# A minibinder for indole-3-glycerol-phosphate synthase

Target, from Enterobacteriaceae: MQTVLAKIVADKAIWVEARKQQQPLASFQNEIVPTQRNFYDALAGTRTAFILECKKASPSKGLIREDFDPAAIASIYKHYASAISVLCDEKYFQGSFDFLPIVSQVAPQPILCKDFTIDPYQIYLARYYQADACLLMLSVLDDEQYRQLSAVAHSLNMGVLTEVSNEEELGARHRPEGEGGGH

Starting binder: MKRLLGAAEAEFARVVRKVLEEFAKLGLGPSITAEELIAQFREAAAKKDDDDDDSIIEVSFEDSPFSVYVISQ

Predicted starting complex, target first:
Amino acid sequence: MQTVLAKIVADKAIWVEARKQQQPLASFQNEIVPTQRNFYDALAGTRTAFILECKKASPSKGLIREDFDPAAIASIYKHYASAISVLCDEKYFQGSFDFLPIVSQVAPQPILCKDFTIDPYQIYLARYYQADACLLMLSVLDDEQYRQLSAVAHSLNMGVLTEVSNEEELGARHRPEGEGGGH
Amino acid sequence: MKRLLGAAEAEFARVVRKVLEEFAKLGLGPSITAEELIAQFREAAAKKDDDDDDSIIEVSFEDSPFSVYVISQ
């Protein structure tokens, strides 16, 4: 029997392989520049820090917000957020990597690519689209995958938000990975 | 931790009210109210163990149009 998360991850693997065909890493890898927006510093800079996110759709609800405008949302969030979360999963959240540069141009905060990251390609793609951090889920990744993907993110000066708990029952807990936290 | 969460709740409430007010001005209003989001924050905060002291309190639910990750130090 396949859980919803297992189905999402299986579909993500298919999406990643299709995207690699449409936009091979070799076609953009030499244009990737490490970020100048430090996700960990942005979260550490205040007593209370906020990562603000707006959802267009979700697996359990389908479409939530029909009038989804990432530039307009970013124009509001930039006044309050320490970082801004952008959903990039197309199938289940109606997100897009195309939202990342739109938000990045409007807001100076670090941008978290909120996706089901399973392949280094996704991290390179996120950085190419101007993301400054990525989500890594311990419910999805084994220790070796987590270490590999964290190392790729950190090689681009990107932050990692780590989801460490079983979110379907009680909600997820998240921890920013420290600068040396993958070593 | 509970004293830090009280200060974080006050700041969360302030930010949420301002964000929803700005959304309404642009016609982007979600169906959820500030009071509902504040209640979700309180519920998430109440589940924190006193010994499980990390700086991150997530207010992020699958079926909400908003997700907010609160880092309290």
């Amino acid at each position: 029997m396949q859980t919803v998360l297992a189905k999402i991850v299986a579909d993500k693997a298919i999406w990643v392989e299709a995207r690699k065909q449409q936009q091979p890493l070799a076609s953009f890898q030499n244009e990737i520049v490490p970020t100048q927006r430090n996700f960990y510093d942005a979260l550490a800079g205040t007593r209370t820090a906020f990562i603000l996110e707006c959802k267009k759709a979700s697996p359990s609800k389908g479409l939530i917000r029909e009038d989804f405008d990432p530039a307009a949302i970013a124009s509001i969030y930039k006044h309050y957020a320490s970082a801004i979360s952008v959903l990039c999963d197309e199938k289940y959240f109606q997100g897009s990597f195309d939202f990342l540069p739109i938000v990045s141009q409007v807001a100076p905060q670090p941008i978290l690519c909120k996706d089901f990251t399973i392949d280094p390609y996704q991290i390179y793609l996120a950085r190419y689209y101007q993301a400054d951090a990525c989500l890594l889920m311990l419910s999805v990744l084994d220790d070796e995958q987590y270490r590999q993907l964290s190392a790729v993110a950190h090689s681009l000066n990107m932050g990692v938000l780590t989801e460490v708990s079983n979110e379907e029952e009680l909600g997820a807990r998240h921890r920013p990975e420290g600068e040396g936290g993958g070593h | 931790m509970k004293r830090l969460l009280g200060a974080a709740e006050a700041e969360f409430a302030r930010v949420v009210r301002k964000v929803l007010e700005e959304f309404a001005k642009l016609g982007l209003g979600p169906s959820i109210t500030a009071e509902e989001l504040i209640a979700q924050f309180r519920e998430a905060a109440a589940k924190k163990d006193d010994d499980d002291d990390d700086s991150i309190i997530e207010v992020s639910f699958e079926d909400s149009p908003f997700s907010v990750y609160v880092i309290s130090q």

All structures and binding outcomes here were computed rather than measured.

## Glutamate in place of Ala7, alanine in place of Lys18, arginine in place of Gln73

What these mutations did to predicted binding was leave it about level, so the starting binder remained the running best. On the binder's first helix, Glu7 gained a salt bridge to target Arg47, and Ala18 still touched target Tyr80. The terminal Arg73 kept its backbone pairing with target Arg47.

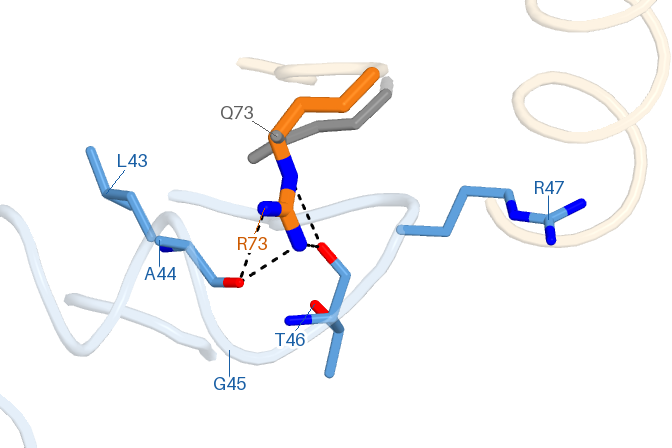
Arginine in place of Gln73 near target Leu43 to Arg47, with the old side chain gray, the new orange and the target blue. Only one of the repeated predictions is pictured each time, with dashes for its possible hydrogen bonds; the text goes by what most predictions agree on, which may be fewer bonds.

## Asparagine in place of Glu22, tyrosine in place of Phe23, tyrosine in place of Phe66

Predicted binding with these mutations worsened. Helix residues Asn22 and Tyr23 added hydrogen bonds to target Tyr80 and Tyr77 respectively, while position 66 stayed peripheral. Tyr23 lost phenylalanine's contact with target Ile73, so a hydroxyl may suit that greasy patch poorly.

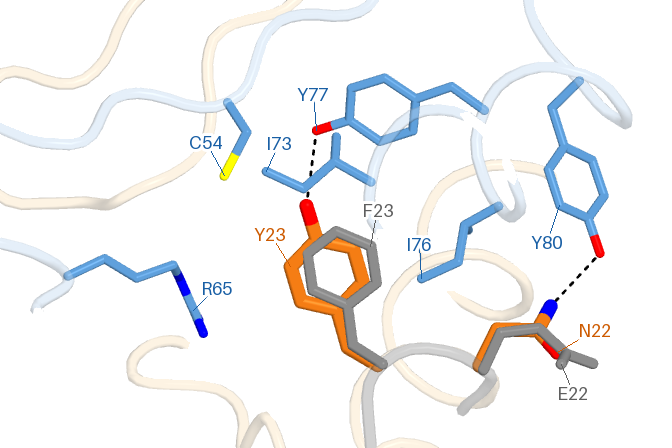
Tyr23 and Asn22 near target Ile73, Ile76, Tyr77 and Tyr80.

## Lysine in place of Val15, valine in place of Ser64, glutamate in place of Ser67

Judged against the running best, this variant's modelled hold was far looser. Lys15 put a charge where valine had nestled between target Phe50 and Tyr80. On the binder's second strand, Glu67 bridged to target Lys55 and Lys114 but replaced serine's side-chain hydrogen bond to target Glu53 with likely repulsion. Position 64 made little contact either way.

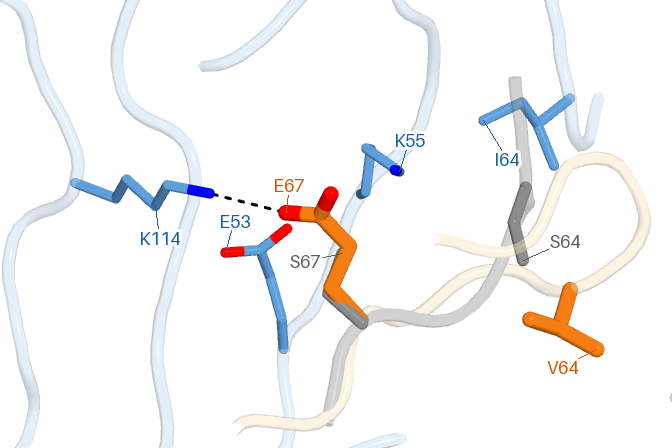
Glu67 and Val64 near target Glu53, Lys55, Ile64 and Lys114.

## Proline in place of Glu62, arginine in place of Gln73

The binder with these mutations roughly matched the running best in predicted binding and was not kept. Loop residue Pro62 preserved the backbone hydrogen bond to target Ser58, and Arg73 the one to target Arg47. The lost contacts with target Pro59, Leu43 and Ala44 apparently mattered little.

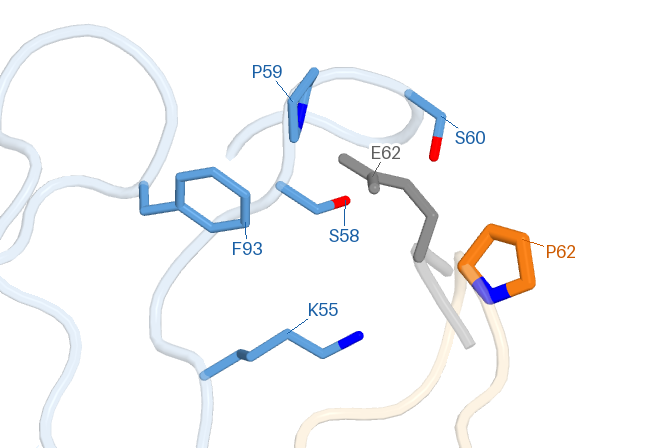
Pro62 near target Ser58, Pro59 and Ser60.

## Aspartate in place of Glu22, glutamate in place of Gly29, threonine in place of Ile56

These mutations left the predicted hold tighter, and all three entered the running best. Asp22 still lay against target Ile76 and added a hydrogen bond to target Tyr80, a possible source of the gain, although Asn22 had made that bond in a weaker variant. Glu29 only grazed target Arg65, and Thr56, on the first strand, gave up most of isoleucine's contact with target His174 to Pro176.

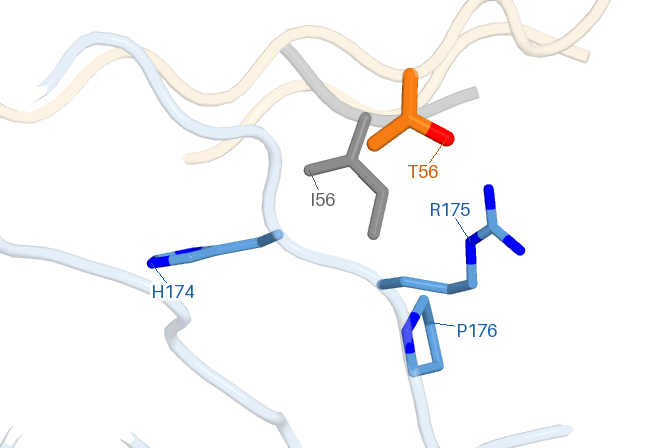
Thr56 near target His174, Arg175 and Pro176.

## Alanine in place of Phe12, aspartate in place of Glu29, valine in place of Gln73

For predicted binding, this trio was strongly detrimental. Ala12 still reached target Phe50 but offered much less surface than an aromatic ring. Val73 lost the backbone pairing with target Arg47, perhaps fraying the strand's end. Asp29 made a backbone hydrogen bond to target Arg65 as binder Leu28 lost one.

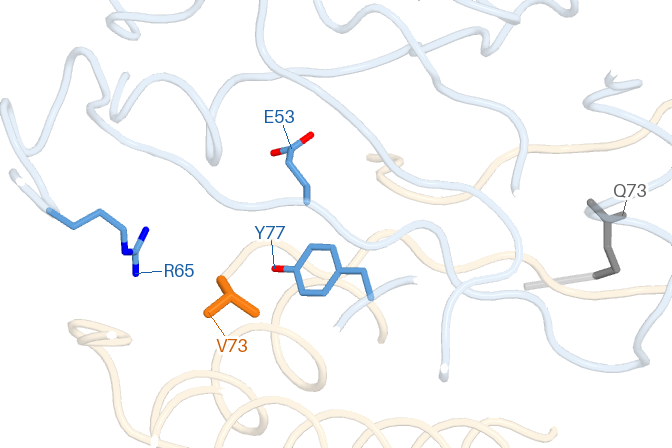
Valine in place of Gln73, with the old binder laid onto the new pose and target Glu53, Arg65 and Tyr77 drawn.

## Proline in place of Ala8, valine in place of Phe61, tyrosine in place of Pro65

These mutations left predicted binding essentially unchanged and were not carried forward. In the loop before the second strand, Tyr65 kept the backbone pairing with target Lys55 and hydrogen-bonded to target Arg65, possibly offsetting Val61's lost bond to that lysine. Position 8 remained at the fringe.

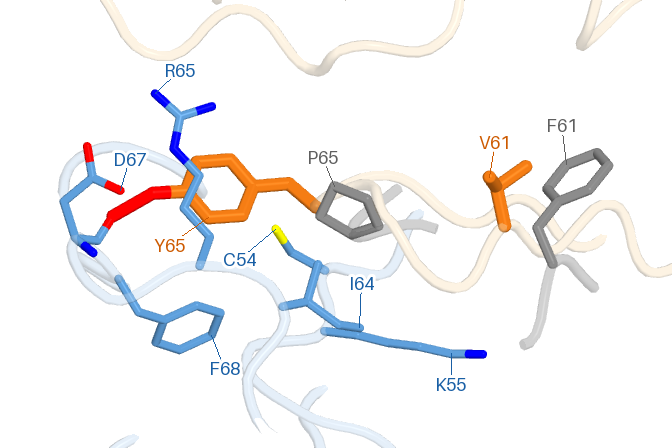
Tyr65 and Val61 near target Cys54, Lys55, Arg65 and Phe68.

## Phenylalanine in place of Leu28, arginine in place of Glu58, proline in place of Ser67

Modelled binding with this set declined, despite a salt bridge from Arg58 to target Glu163. Phe28 lost leucine's backbone bond to target Arg65. Pro67 still paired with target Glu53 but lacked serine's hydrogen bond to target Lys55, and binder residues 61 and 65 also lost their backbone bonds to that lysine.

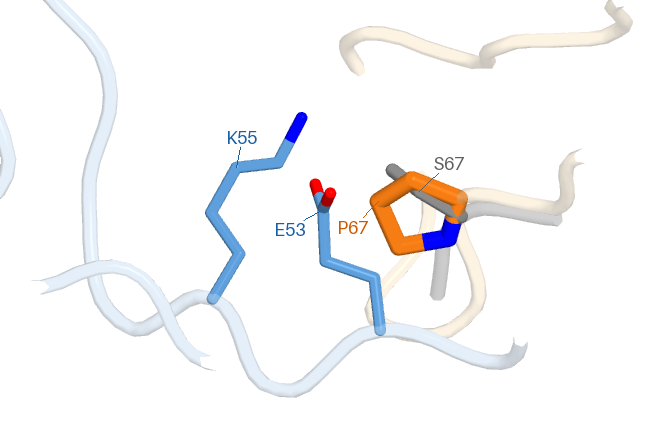
Pro67 beside target Glu53 and Lys55.

## Methionine in place of Lys18, tyrosine in place of Ser67, tyrosine in place of Gln73

Against the running best, this variant's predicted grip was looser. Met18 stayed on target Tyr80, but Tyr73 lost its pairing with target Arg47. With Tyr67, the same three bonds to target Lys55 disappeared as with proline, suggesting that a small hydroxyl side chain fits here better.

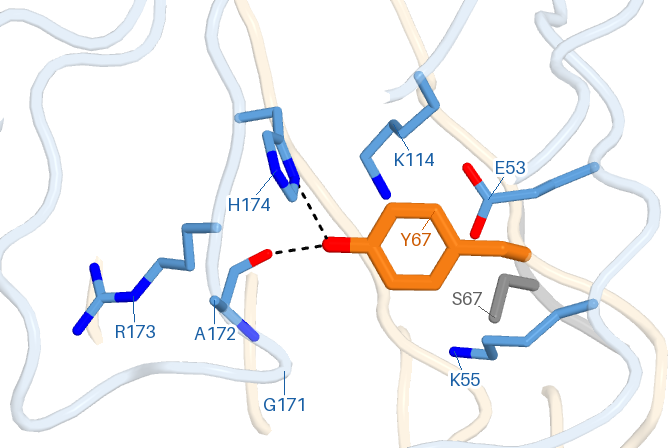
Tyr67 near target Glu53, Lys55 and Lys114.

## Isoleucine in place of Leu26, leucine in place of Phe61, glutamate in place of Pro65

The binder with these mutations was predicted to outbind the running best and replaced it. Glu65 kept the backbone pairing with target Lys55, touched target Cys54 and formed a salt bridge with target Arg65, a charge match that plausibly helped. Ile26 covered target Ile76 as leucine had, while Leu61 lost a backbone bond to target Lys55.

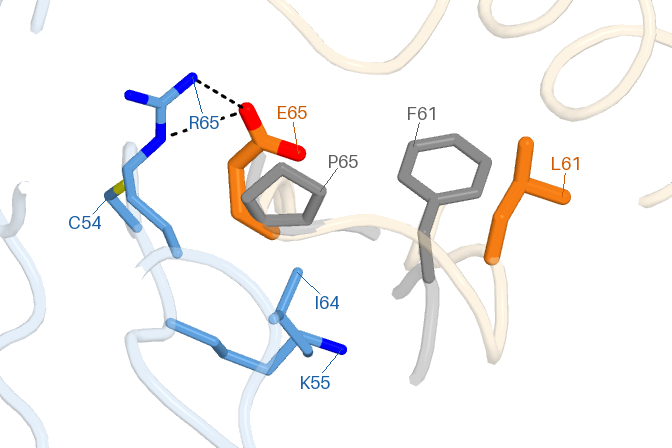
Glu65 and Leu61 near target Cys54, Lys55, Ile64 and Arg65.

## Leucine in place of Lys18, histidine in place of Asp54, asparagine in place of Glu58

These mutations loosened the computed hold. Leu18 remained on target Tyr80, and position 58 went from marginal contact to none. His54 left target Arg173 and Arg175, whose positive charges may have favored the aspartate in this binder loop.

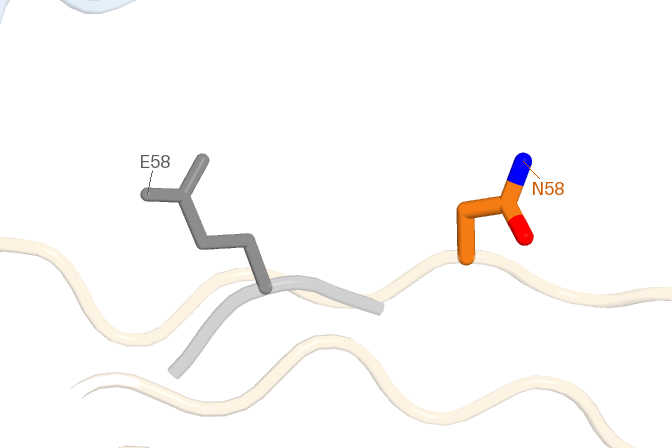
Asparagine in place of Glu58, with the old binder laid onto the new pose and no target residue close enough to draw.

## Arginine in place of Glu11, arginine in place of Phe12

For modelled binding, this pair was highly detrimental. Both original helix residues had rested on target Phe50. Arg11 left it and hydrogen-bonded to target Thr48, while Arg12 stayed, probably a poor substitute for ring-on-ring contact.

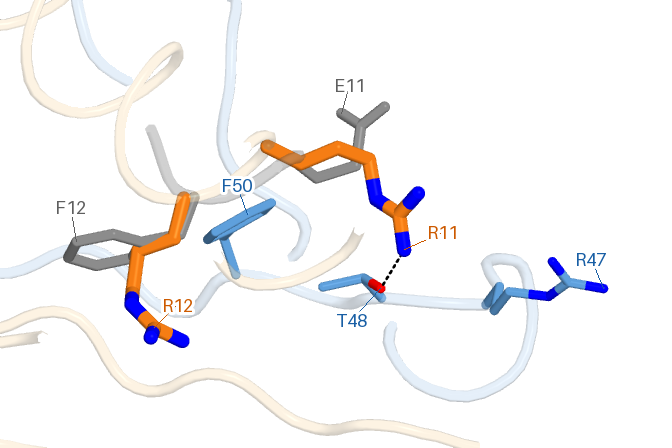
Arg11 and Arg12 near target Arg47, Thr48 and Phe50.

## Tryptophan in place of Asp22, arginine in place of Glu29, glutamate in place of Gln73

What these mutations did to predicted binding was weaken it sharply. Trp22 kept aspartate's contacts despite its bulk. Arg29 lost the backbone bond to target Arg65 and brought a like charge near it, and Glu73 lost hydrogen bonds to the backbone of target Leu43 and Thr46. Any of these could have contributed.

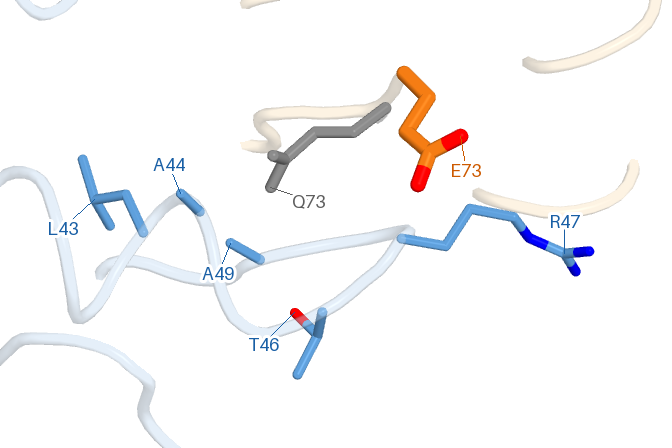
Glu73 near target Leu43, Thr46 and Arg47.

## Threonine in place of Val19, leucine in place of Ile71

Predicted binding with this pair worsened. Thr19 brought a hydroxyl into valine's spot against target Tyr77 and Tyr80. Leu71 kept its backbone pairing but traded side-chain contact with target Leu43 and Ala49 for target Pro176, so shape may matter there as well as greasiness.

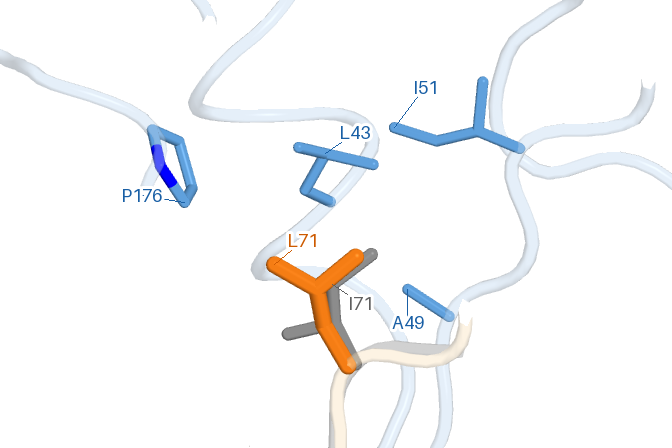
Leu71 among target Leu43, Ala49, Ile51 and Pro176.

## Proline in place of Ala8, glutamate in place of Phe23

Compared with the running best, this variant's expected hold was looser. Glu23 gained a salt bridge to target Arg65 but abandoned target Cys54, Ile73 and Tyr77. Since the peripheral Pro8 had appeared earlier in a neutral trial, losing the phenylalanine was the likelier cause.

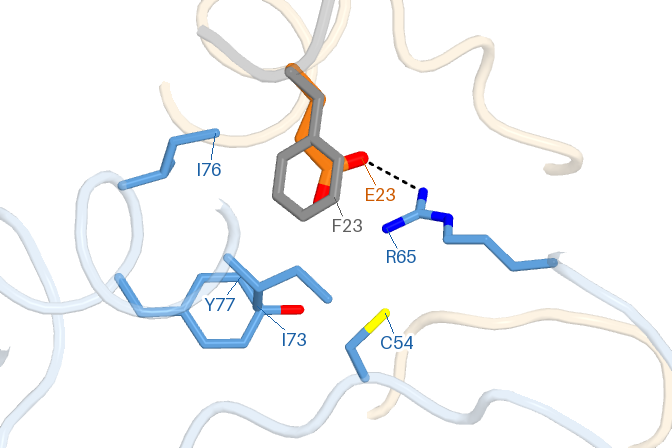
Glu23 near target Cys54, Arg65, Ile73, Ile76 and Tyr77.

## Tyrosine in place of Glu11, leucine in place of Val15, asparagine in place of Thr56

The binder with these mutations fell far short of the running best in predicted binding. Tyr11 and Leu15 kept their predecessors' partners around target Phe50, while Asn56 lost threonine's hydrogen bond to the backbone of target His174. Crowding by the larger helix residues was possible, but the contacts did not explain so large a drop.

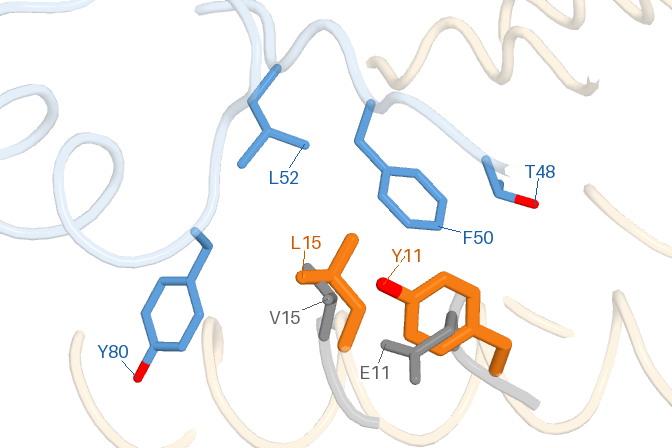
Leu15 and Tyr11 near target Thr48, Phe50, Leu52 and Tyr80.

## Proline in place of Glu62, alanine in place of Ser72

These mutations tightened the predicted hold and were carried forward. Pro62 exchanged a hydrogen bond to target Ser60 for a backbone bond to target Ser58 and contact with target Gly171, while Ala72 made no steady contact. Proline may have stiffened the loop, but it had brought no gain alongside Arg73 in an earlier design, so the credit remained uncertain.

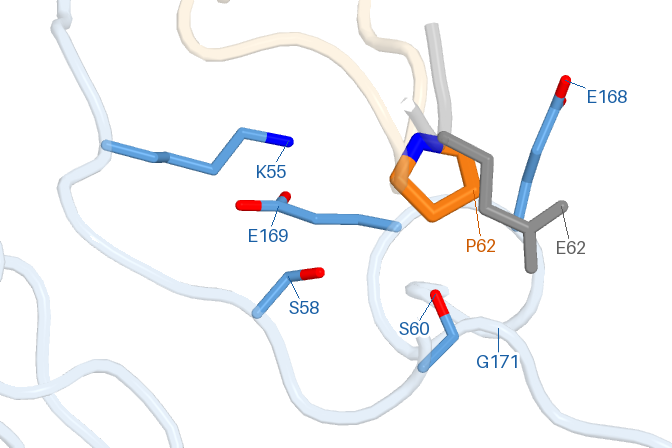
Pro62 near target Ser58, Ser60, Glu169 and Gly171.

## Valine in place of Phe12, asparagine in place of Glu58, asparagine in place of Tyr69

For predicted binding, these mutations were severely detrimental. Asn69 stayed paired with target Ile51 but lost tyrosine's contacts with target Lys114 and Leu161 and its hydrogen bond to target Glu163. Val12 offered target Phe50 less surface. These losses presumably outweighed any relief from removing Glu58's charge near target Glu163 and Glu169.

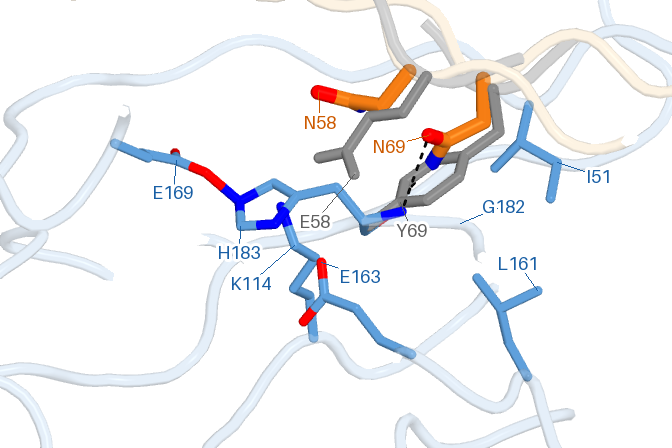
Asn69 and Asn58 with target Ile51, Lys114, Leu161, Glu163 and Glu169.

## What the predictions favor

The best design carried Asp22, Ile26, Glu29, Thr56, Leu61, Pro62, Glu65 and Ala72. Its interface was confidently modelled, and its predicted binding was far better than the starting binder's.

Final binder: MKRLLGAAEAEFARVVRKVLEDFAKIGLEPSITAEELIAQFREAAAKKDDDDDDSTIEVSLPDSEFSVYVIAQ

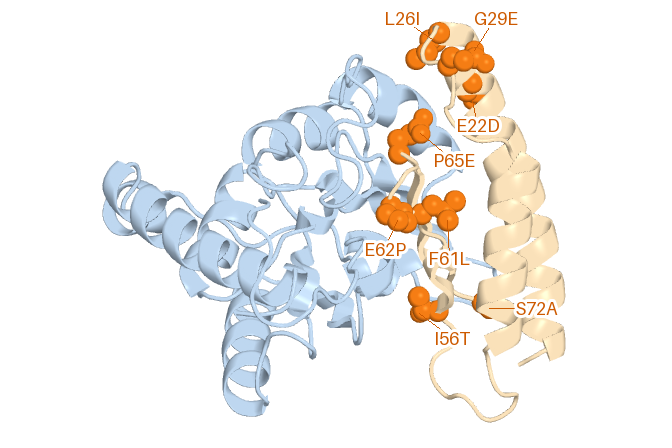
The final complex, with the target pale blue, the binder pale orange and side chains that differ from the start as orange spheres.

Every trial combined mutations, so preferences at single positions were inferred. The predictions favored a binder helix presenting hydrophobic side chains to target Phe50, Ile73, Ile76, Tyr77 and Tyr80: phenylalanine at 12 and 23, compact valine at 15 and 19, and an aliphatic residue at 26. Beside it, binder residues 65, 67, 69 and 71 paired backbones with target Lys55, Glu53, Ile51 and Ala49. That stretch did best with a small serine at 67, a long-reaching tyrosine at 69 and a branched isoleucine at 71. The gains came with polar additions at the edges, Asp22 by target Tyr80 and Glu65 by target Arg65.

The modelled losses argued against shrinking the binder's Phe12 or Tyr69, putting charged or polar groups on the helix's hydrophobic face, replacing Ser67, or breaking the backbone bonds to target Lys55 and Arg47. A new salt bridge never rescued a variant that had given up such contacts.